# A nanobody against a bacterial DUF1905 protein

A glutamate marked this site on the target, a bacterial DUF1905 domain-containing protein. It sat where a loop runs into an exposed strand, with hydrophobic helix residues nearby. Nothing here was measured: every structure and every effect on binding was predicted.

Target sequence: MNPNYSLARFTAILQKSTEKRGWTYVIWPESASFFGTRARVKVRASAEGEVFEGSFMPLGDGNHKLPLKGNFLELIEKEVGDQVSISILERLDTGPTCDIS

Starting nanobody, numbered sequentially rather than by an antibody scheme: DVQLVESGGGLVQAGGSLGLSCAASGTIFSIYNMGWYRQAPGKQREMVATSNSRGKTYYADSAKGRFTISRDNAKNTVYLQMNSLKPEDTAVYYCNYIIYSEEGDASKYWGQGTQVTVSS

Computed backbone of the complex, before any changes:
Amino acid sequence: MNPNYSLARFTAILQKSTEKRGWTYVIWPESASFFGTRARVKVRASAEGEVFEGSFMPLGDGNHKLPLKGNFLELIEKEVGDQVSISILERLDTGPTCDIS
Amino acid sequence: DVQLVESGGGLVQAGGSLGLSCAASGTIFSIYNMGWYRQAPGKQREMVATSNSRGKTYYADSAKGRFTISRDNAKNTVYLQMNSLKPEDTAVYYCNYIIYSEEGDASKYWGQGTQVTVSS
């Protein structure tokens, strides 16, 4: 394997929404600059060595949040307030296929 | 595409040991969660052991203390060392890699399997 198998790496603190039963997530301040968009971005990523597919959801200010939920948090043994290491492996919404619309 | 090829299966007497290997073709082995599952005749495929890219391991209760998963990222290979084998361990053993959803649901991708037969 080429040693540059990830597109980007960052660490972030796991946070929870102030809404009742809100989701847990991390924020990546460089996300809009890195992806070149403020829209939702689907990715394959690794959190604490666990490969998952998820979506960066726009926040409206140039940042995105990346939800990490439920049983996945148990799998990586993390809770709100913990630092989580994230590697971005592949962007899934930029495939070579023609527009279907 | 990652292609998985299991080897090392065979016939062994109860109480014996056997080492399985799973070679992954491709350039991204080190980032995936790898695992060993098995399927006995008439049963569903079940987890035996898994190893994530940072080396954290998980074992089924039936495997704890007898089986050891390990990986060699330089060789793109994951291993299952099986000791104190019992006839109940007879199965086709499959190597896999796993991709999770953000909710923790696993999608599993498999090799062709290798037969392990433990005679009494």
């Amino acid at each position: 394997m080429n040693p540059n198998y990830s597109l980007a790496r960052f660490t972030a603190i796991l946070q929870k929404s102030t809404e009742k039963r809100g989701w847990t997530y991390v924020i990546w301040p460089e996300s809009a600059s890195f992806f070149g968009t403020r829209a939702r971005v689907k990715v394959r990523a690794s959190a604490e060595g666990e490969v998952f597919e998820g979506s960066f959801m726009p926040l409206g200010d140039g940042n995105h949040k990346l939800p990490l939920k439920g049983n996945f948090l148990e799998l990586i043994e993390k809770e709100v307030g913990d630092q989580v290491s994230i590697s971005i492996l592949e962007r899934l919404d930029t495939g070579p296929t023609c527009d279907i619309s | 595409d990652v292609q998985l090829v299991e080897s090392g299966g065979g016939l062994v007497q109860a109480g014996g040991s056997l080492g399985l290997s799973c070679a992954a073709s491709g350039t991204i082995f080190s980032i995936y969660n790898m695992g060993w599952y098995r399927q006995a005749p008439g049963k569903q495929r079940e987890m035996v052991a898994t190893s994530n890219s940072r080396g954290k391991t998980y074992y089924a209760d039936s495997a704890k203390g007898r089986f050891t998963i390990s990986r060699d990222n330089a060789k793109n290979t994951v291993y299952l060392q099986m000791n104190s084998l019992k006839p109940e361990d007879t199965a086709v053993y499959y190597c896999n890699y796993i991709i999770y959803s953000e909710e923790g649901d696993a999608s599993k991708y498999w090799g062709q399997g290798t037969q392990v037969t433990v005679s009494s």

In the starting model, the binder's CDR3 paired main chains with the target strand at Val51 and Glu53, CDR1 lay toward target Tyr5 and Leu89, and CDR2 met the loop leading into the glutamate, Glu50. Each step mutated the binder and was compared with the parent, the best design up to then.

## Tyr100→Arg

Binder Tyr100, in CDR3, made main-chain hydrogen bonds with target Val51 and Glu53 and nestled against Val51, Phe52, Phe72 and Leu75. Against the parent, Tyr100→Arg likely lost on binding by a wide margin. The variant could not be placed reliably, and a charge was presumably unwelcome in so hydrophobic a patch.

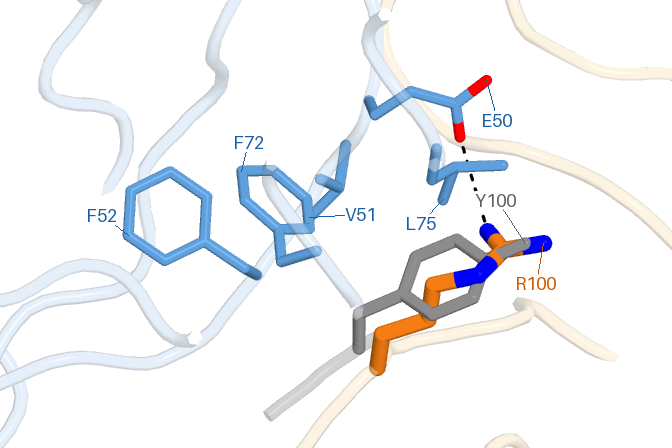
Tyr100→Arg near target Phe52, Phe72 and Leu75, with the old side chain gray, the new one orange and the target blue. The close-ups each come from a single predicted structure, whose polar contacts are dashed; the text follows the consensus of the predictions, so the two can differ.

## Glu102→Asp

Glu102, also in CDR3, bonded through its backbone to target Glu53 and Lys69, touched Gly54, hydrogen-bonded to the Ser55 backbone and formed a salt bridge with Lys69. Under Glu102→Asp, predicted binding was worse. No dependable pose emerged. Aspartate holds its charge closer to the main chain, which may have disturbed the backbone pairing.

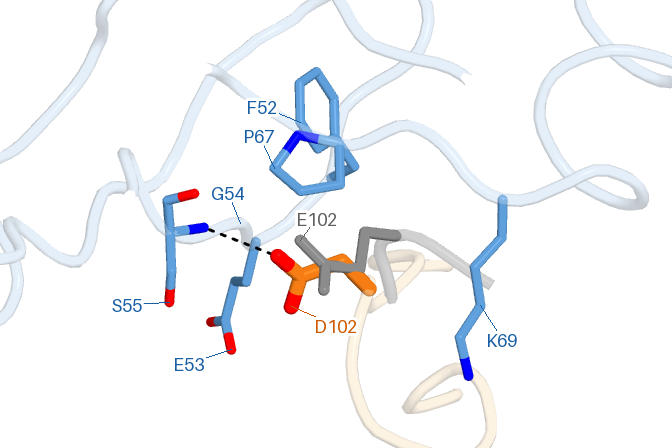
Glu102→Asp beside target Glu53, Gly54, Ser55 and Lys69.

## Ser53→Phe

Ser53 in CDR2 hydrogen-bonded to the backbone of target Gly49. Once Ser53→Phe was made, the binder was expected to grip far more loosely than the parent. Its position became uncertain, perhaps because a bulky ring with no hydroxyl could not replace a small polar contact.

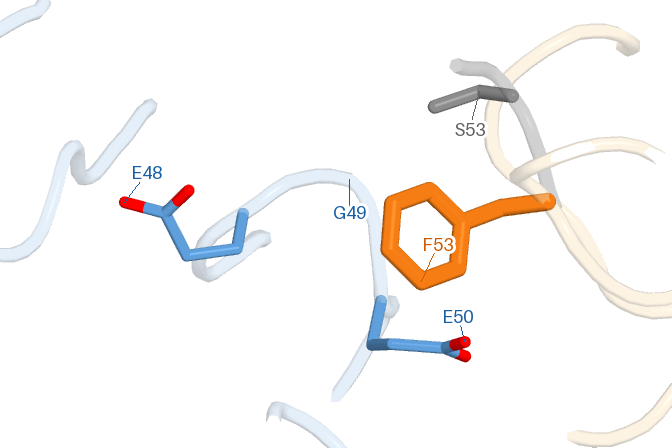
Ser53→Phe by target Glu48, Gly49 and Glu50.

## Asn33→Leu

Asn33 in CDR1 gave a hydrogen bond to target Glu50. With Asn33→Leu, computed affinity fell steeply. The complex was poorly defined. Leucine is close to asparagine in size but offers a carboxylate no donor, which probably explained the loss.

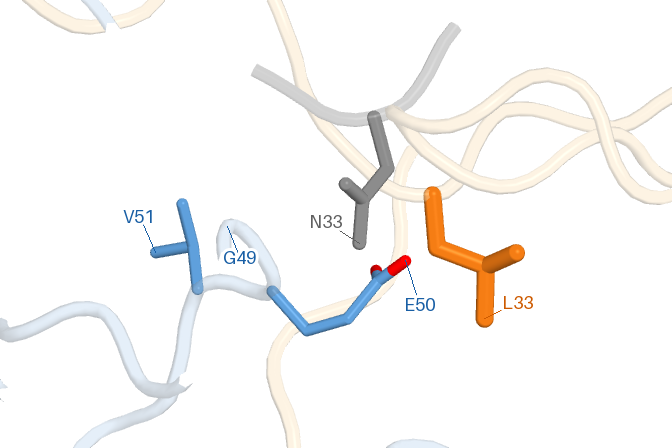
Asn33→Leu next to target Gly49, Glu50 and Val51.

## Ser30→Trp, Asn33→His and Asn52→Tyr

Ser30 in CDR1 only grazed target Tyr5, while Asn33 and CDR2's Asn52 both hydrogen-bonded to Glu50. Against the parent, the triple mutant likely lost heavily on binding. It had no trustworthy pose. The rings may have crowded Glu50, though no single mutation could be blamed.

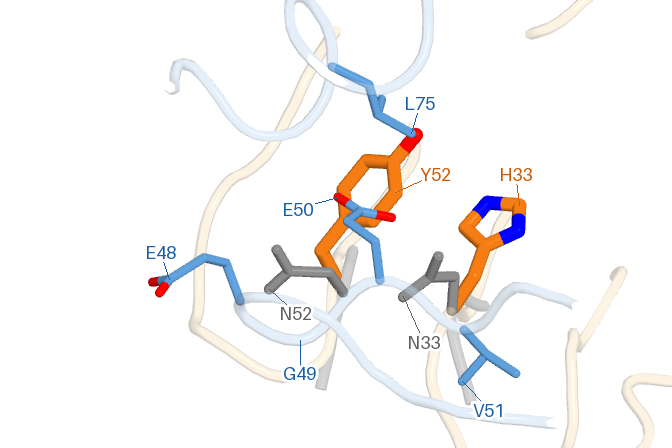
Asn52→Tyr and Asn33→His around target Glu50, with the variant laid onto the parent's pose.

## Ile28→Phe

Ile28 in CDR1 had no lasting contact with the target. Under Ile28→Phe, predicted binding was essentially unaffected. The new ring rested against target Tyr5, but this peripheral contact apparently added little, and the mutation was not kept.

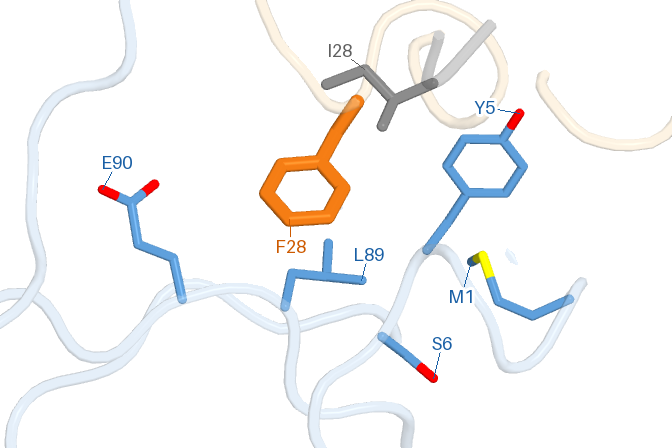
Ile28→Phe near target Met1, Tyr5 and Leu89.

## Ile28→Met, Ser53→Asn and Tyr100→Trp

Ile28 stood clear of the target, Ser53 bonded to its Gly49 backbone, and Tyr100 lay on its hydrophobic patch. Once these mutations were made, the modelled grip was looser than the parent's. The pose was unreliable. Larger side chains at 53 or 100 may have fitted badly, but the effects could not be separated.

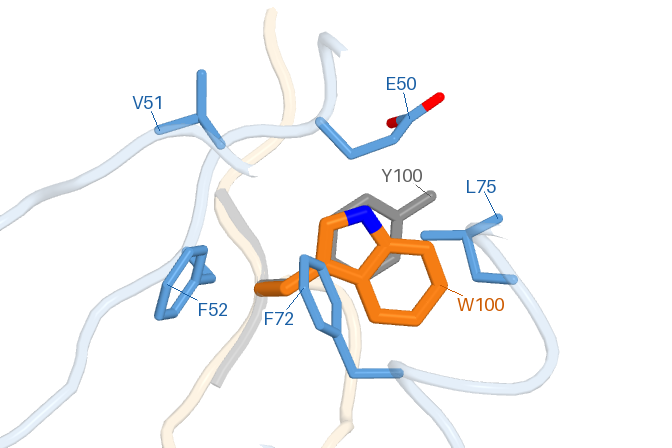
Tyr100→Trp among target Val51, Phe52, Phe72 and Leu75.

## Asn52→Leu

Asn52 shared target Glu50 with Asn33, hydrogen-bonding to it from CDR2. With Asn52→Leu, predicted affinity fell. The binder found no convincing position, and as at 33, the likely cost was a carboxylate deprived of a polar partner.

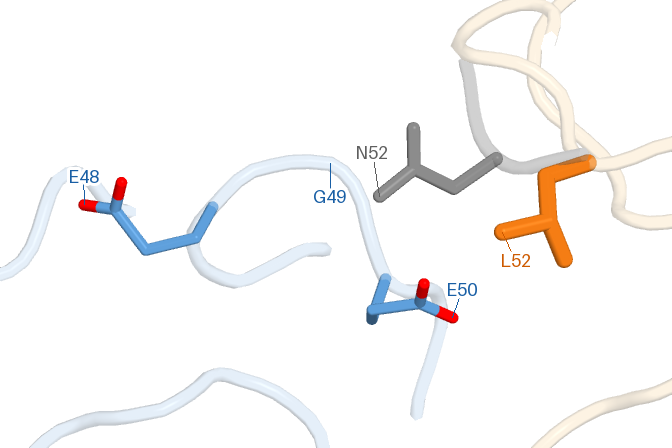
Asn52→Leu beside target Glu48, Gly49 and Glu50.

## Tyr100→Leu

This step put an aliphatic side chain where the binder's tyrosine met target Phe52, Phe72 and Leu75. Against the parent, Tyr100→Leu likely lost badly on binding. No secure pose was found. Hydrophobicity alone seemed insufficient, suggesting that the ring's reach and flat shape mattered.

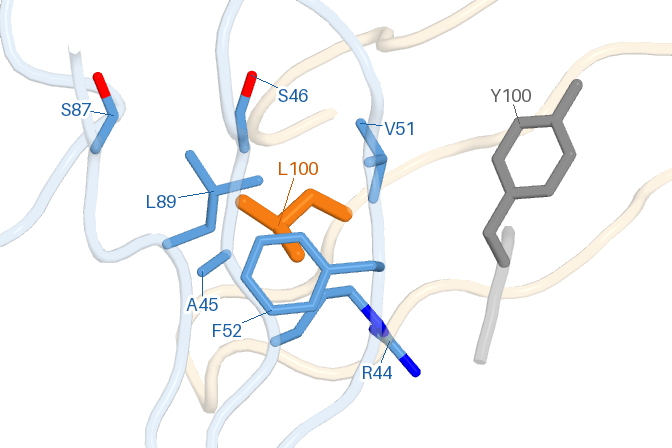
Tyr100→Leu, with the variant laid onto the parent's pose and target Arg44, Val51, Phe52 and Leu89 drawn.

## Tyr100→Lys

Here a flexible, amine-tipped chain replaced the ring lying against the same target residues. Under Tyr100→Lys, computed binding was far worse. The docking was again uncertain. Like arginine, lysine probably gave up aromatic packing while bringing charge to a nonpolar surface.

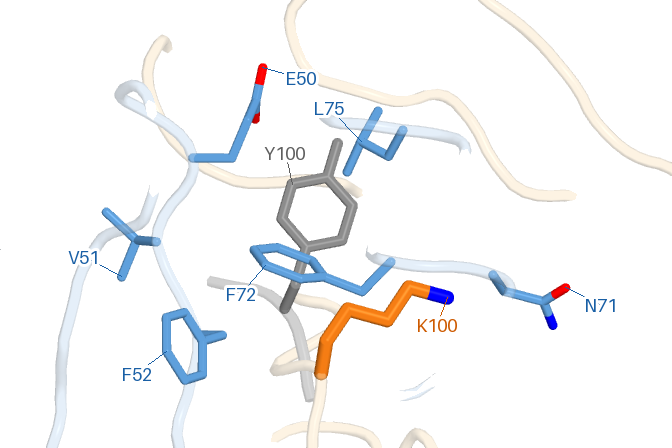
Tyr100→Lys near target Phe52, Phe72 and Leu75.

## Ser30→Leu, Ile98→Phe and Tyr100→Arg

Ser30 and CDR3's Ile98 brushed target Tyr5 and Val51 respectively, and Tyr100 covered the hydrophobic patch. Once all three were mutated, the binder was predicted to hold on much more loosely. Its placement was unresolved. Tyr100→Arg had done similar harm alone, and the added hydrophobic residues evidently did not rescue it.

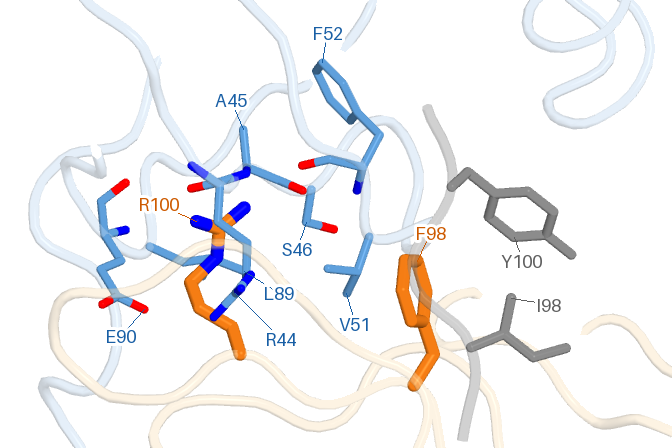
Tyr100→Arg and Ile98→Phe, with the variant laid onto the parent's pose and target Arg44, Val51 and Phe52 drawn.

## Gly104→Ala

Gly104 in CDR3 made only glancing contact with target Asn71 and Phe72. With Gly104→Ala, predicted affinity dropped sharply. There was no reliable pose, and such light contacts did not explain the loss. The loop may have needed glycine's backbone freedom, or lacked room for a methyl group.

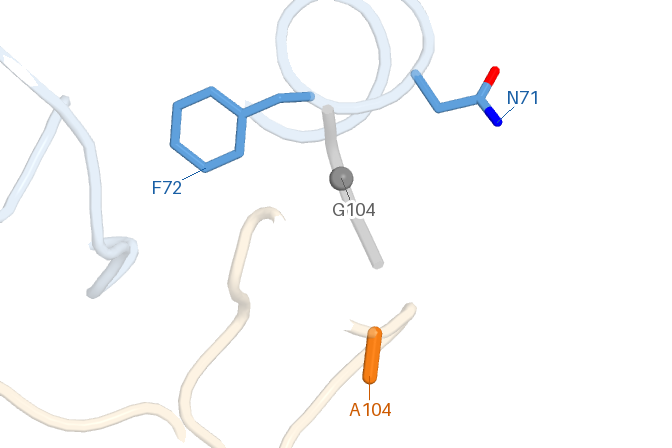
Gly104→Ala by target Asn71 and Phe72, with the variant laid onto the parent's pose.

## Tyr32→Arg

Tyr32 in CDR1 leaned on target Val51. Against the parent, Tyr32→Arg likely lost a great deal of binding. The binder could not be positioned with confidence. Arginine probably covered the valine poorly, and target Arg44 nearby may have repelled it.

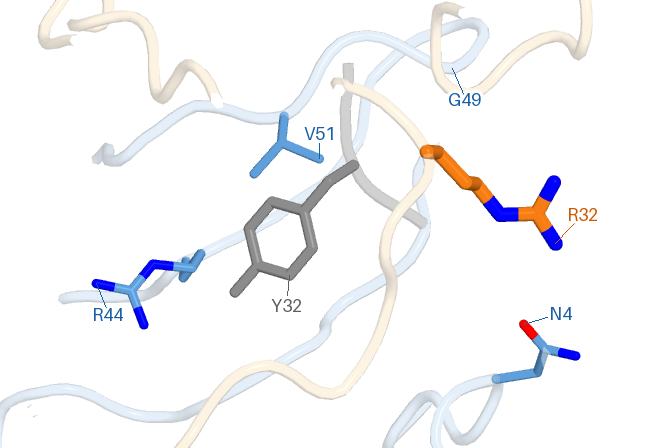
Tyr32→Arg near target Arg44, Gly49 and Val51.

## Arg54→Ile

Arg54 in CDR2 lay against target Glu48 and Gly49. Under Arg54→Ile, predicted binding was far better, and this variant became the parent. Isoleucine touched the same residues, so the contacts alone did not explain the gain. A compact, branched side chain may have settled on the loop at less cost in flexibility and desolvation.

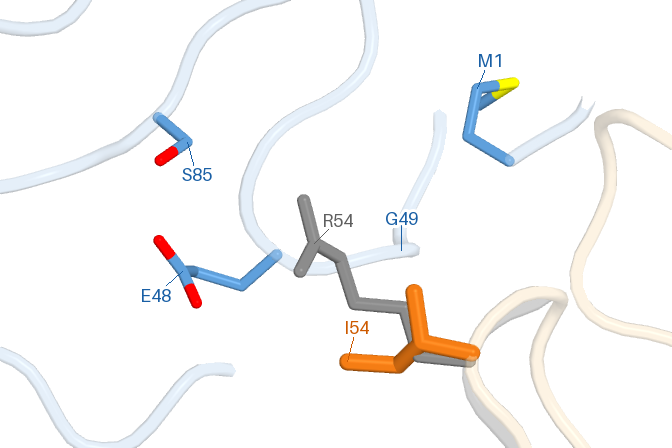
Arg54→Ile beside target Glu48 and Gly49.

## Ile31→Val, Asn33→Lys and Glu102→Ala

In the new parent, CDR1's Ile31 touched target Met1, Tyr5 and Leu89, and Asn33 lay against Glu50 and hydrogen-bonded to it. Glu102 paired backbones with Glu53, touched Gly54 and hydrogen-bonded to Ser55. Once the mutations were made, the binder was expected to grip more tightly, and all three were carried forward.

Val31 met target Tyr5, Val51 and Leu89, Lys33 formed a salt bridge with Glu50, and Ala102 made main-chain bonds with Glu53 and Lys69. Binder Tyr100 also gained contact with Glu50. The salt bridge was a plausible contributor, though no mutation was isolated. Position 102 could evidently do without a carboxylate here, so aspartate's earlier cost may have come from a misplaced charge.

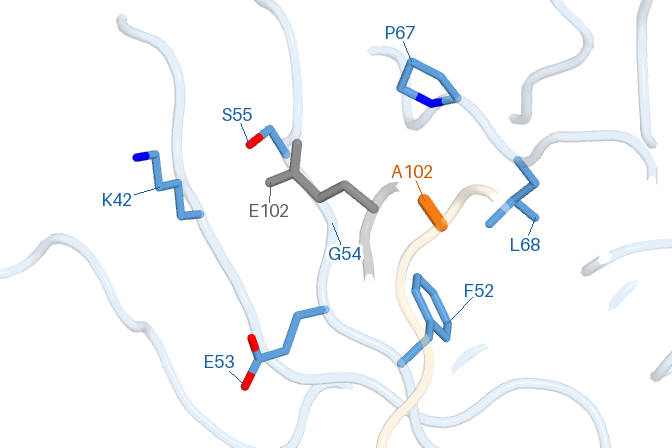
Glu102→Ala alongside target Glu53, Gly54 and Ser55.

## Thr27→Ile

Thr27 in CDR1 made no persistent contact with the target. With Thr27→Ile, computed affinity rose, and the mutation was kept. Isoleucine made no steady contact either, so any benefit was presumably indirect, perhaps through the shape of CDR1.

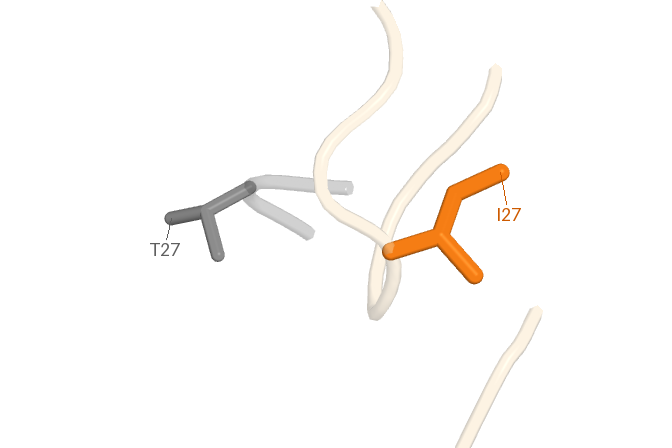
Thr27→Ile, with the old binder laid onto the new pose and no target residue close enough to draw.

## Val31→Ile, Ile54→Arg and Ser107→Thr

This step restored two starting residues and altered CDR3. Val31 had touched target Val51 and Leu89, Ile54 had covered Glu48 and Gly49, and Ser107 had no steady partner. Against the parent, the combination likely lost on binding, and it was dropped.

Ile31 reached target Met1, Tyr5 and Leu89 but left Val51, while Thr107 stayed clear. Arg54 kept the loop contacts and added a salt bridge with Glu48, and binder Asn52 now pressed against Glu50. Given the earlier single mutation, Arg54 was the likeliest cause, although it was not isolated here. An exposed salt bridge often repays little of its desolvation cost.

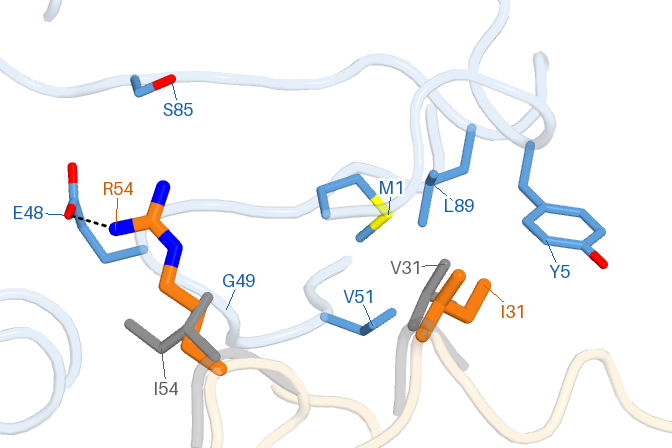
Val31→Ile and Ile54→Arg near target Tyr5, Glu48, Gly49, Val51 and Leu89.

## Ser101→His

Ser101 in CDR3 skimmed target Phe52, Glu53 and Phe72. Under Ser101→His, predicted binding was worse. Histidine retained only a faint touch on Glu53, and binder Glu103 lost its packing against target Lys69. The larger side chain may have nudged the loop out of place.

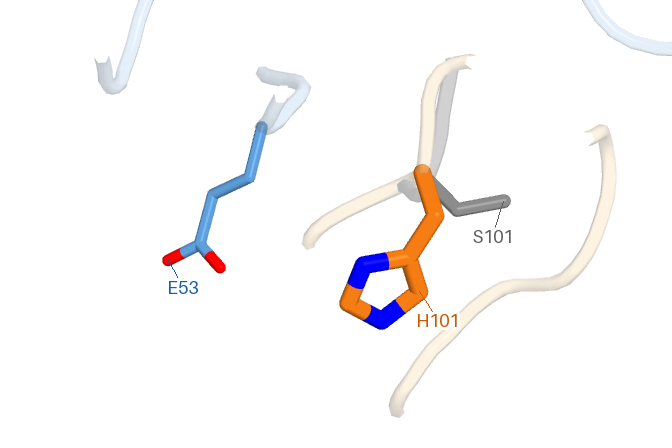
Ser101→His next to target Glu53.

## The final design and what the target wants

The best design carried Thr27→Ile, Ile31→Val, Asn33→Lys, Arg54→Ile and Glu102→Ala. Its interface was confidently modelled, and its predicted binding was far better than at the start.

Final sequence: DVQLVESGGGLVQAGGSLGLSCAASGIIFSVYKMGWYRQAPGKQREMVATSNSIGKTYYADSAKGRFTISRDNAKNTVYLQMNSLKPEDTAVYYCNYIIYSAEGDASKYWGQGTQVTVSS

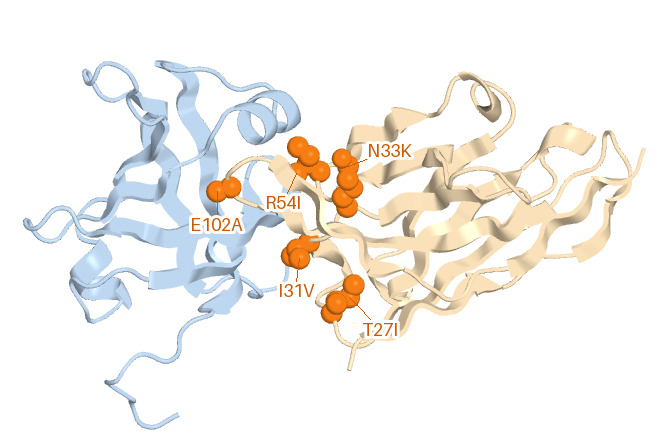
The final complex, with the target pale blue, the binder pale orange and the side chains that differ from the start as orange spheres.

The predictions favored a CDR3 that paired its main chain with the target at Val51, Glu53 and Lys69, with binder Ile99 lying across the strand and Tyr100 against target Phe52, Phe72 and Leu75. Charged residues or leucine at 100 fared very badly. Small residues suited the rest of the loop: serine at 101, glycine at 104 and, in combination, alanine at 102, where aspartate was unfavorable.

Around target Glu50, the predictions favored hydrogen-bond donors, with lysine or asparagine at binder 33 and asparagine at 52, and disfavored leucine at either. The neighboring target loop was best met by a small, polar Ser53 and a hydrophobic Ile54, while binder Lys56 kept a salt bridge with target Glu77. Binder Val31 and Tyr32 covered target Val51, and Ile27 seemed to help from outside the interface. The changes to avoid were bulk at 53 or 101, and arginine at 32 or 54, even where it could form a salt bridge.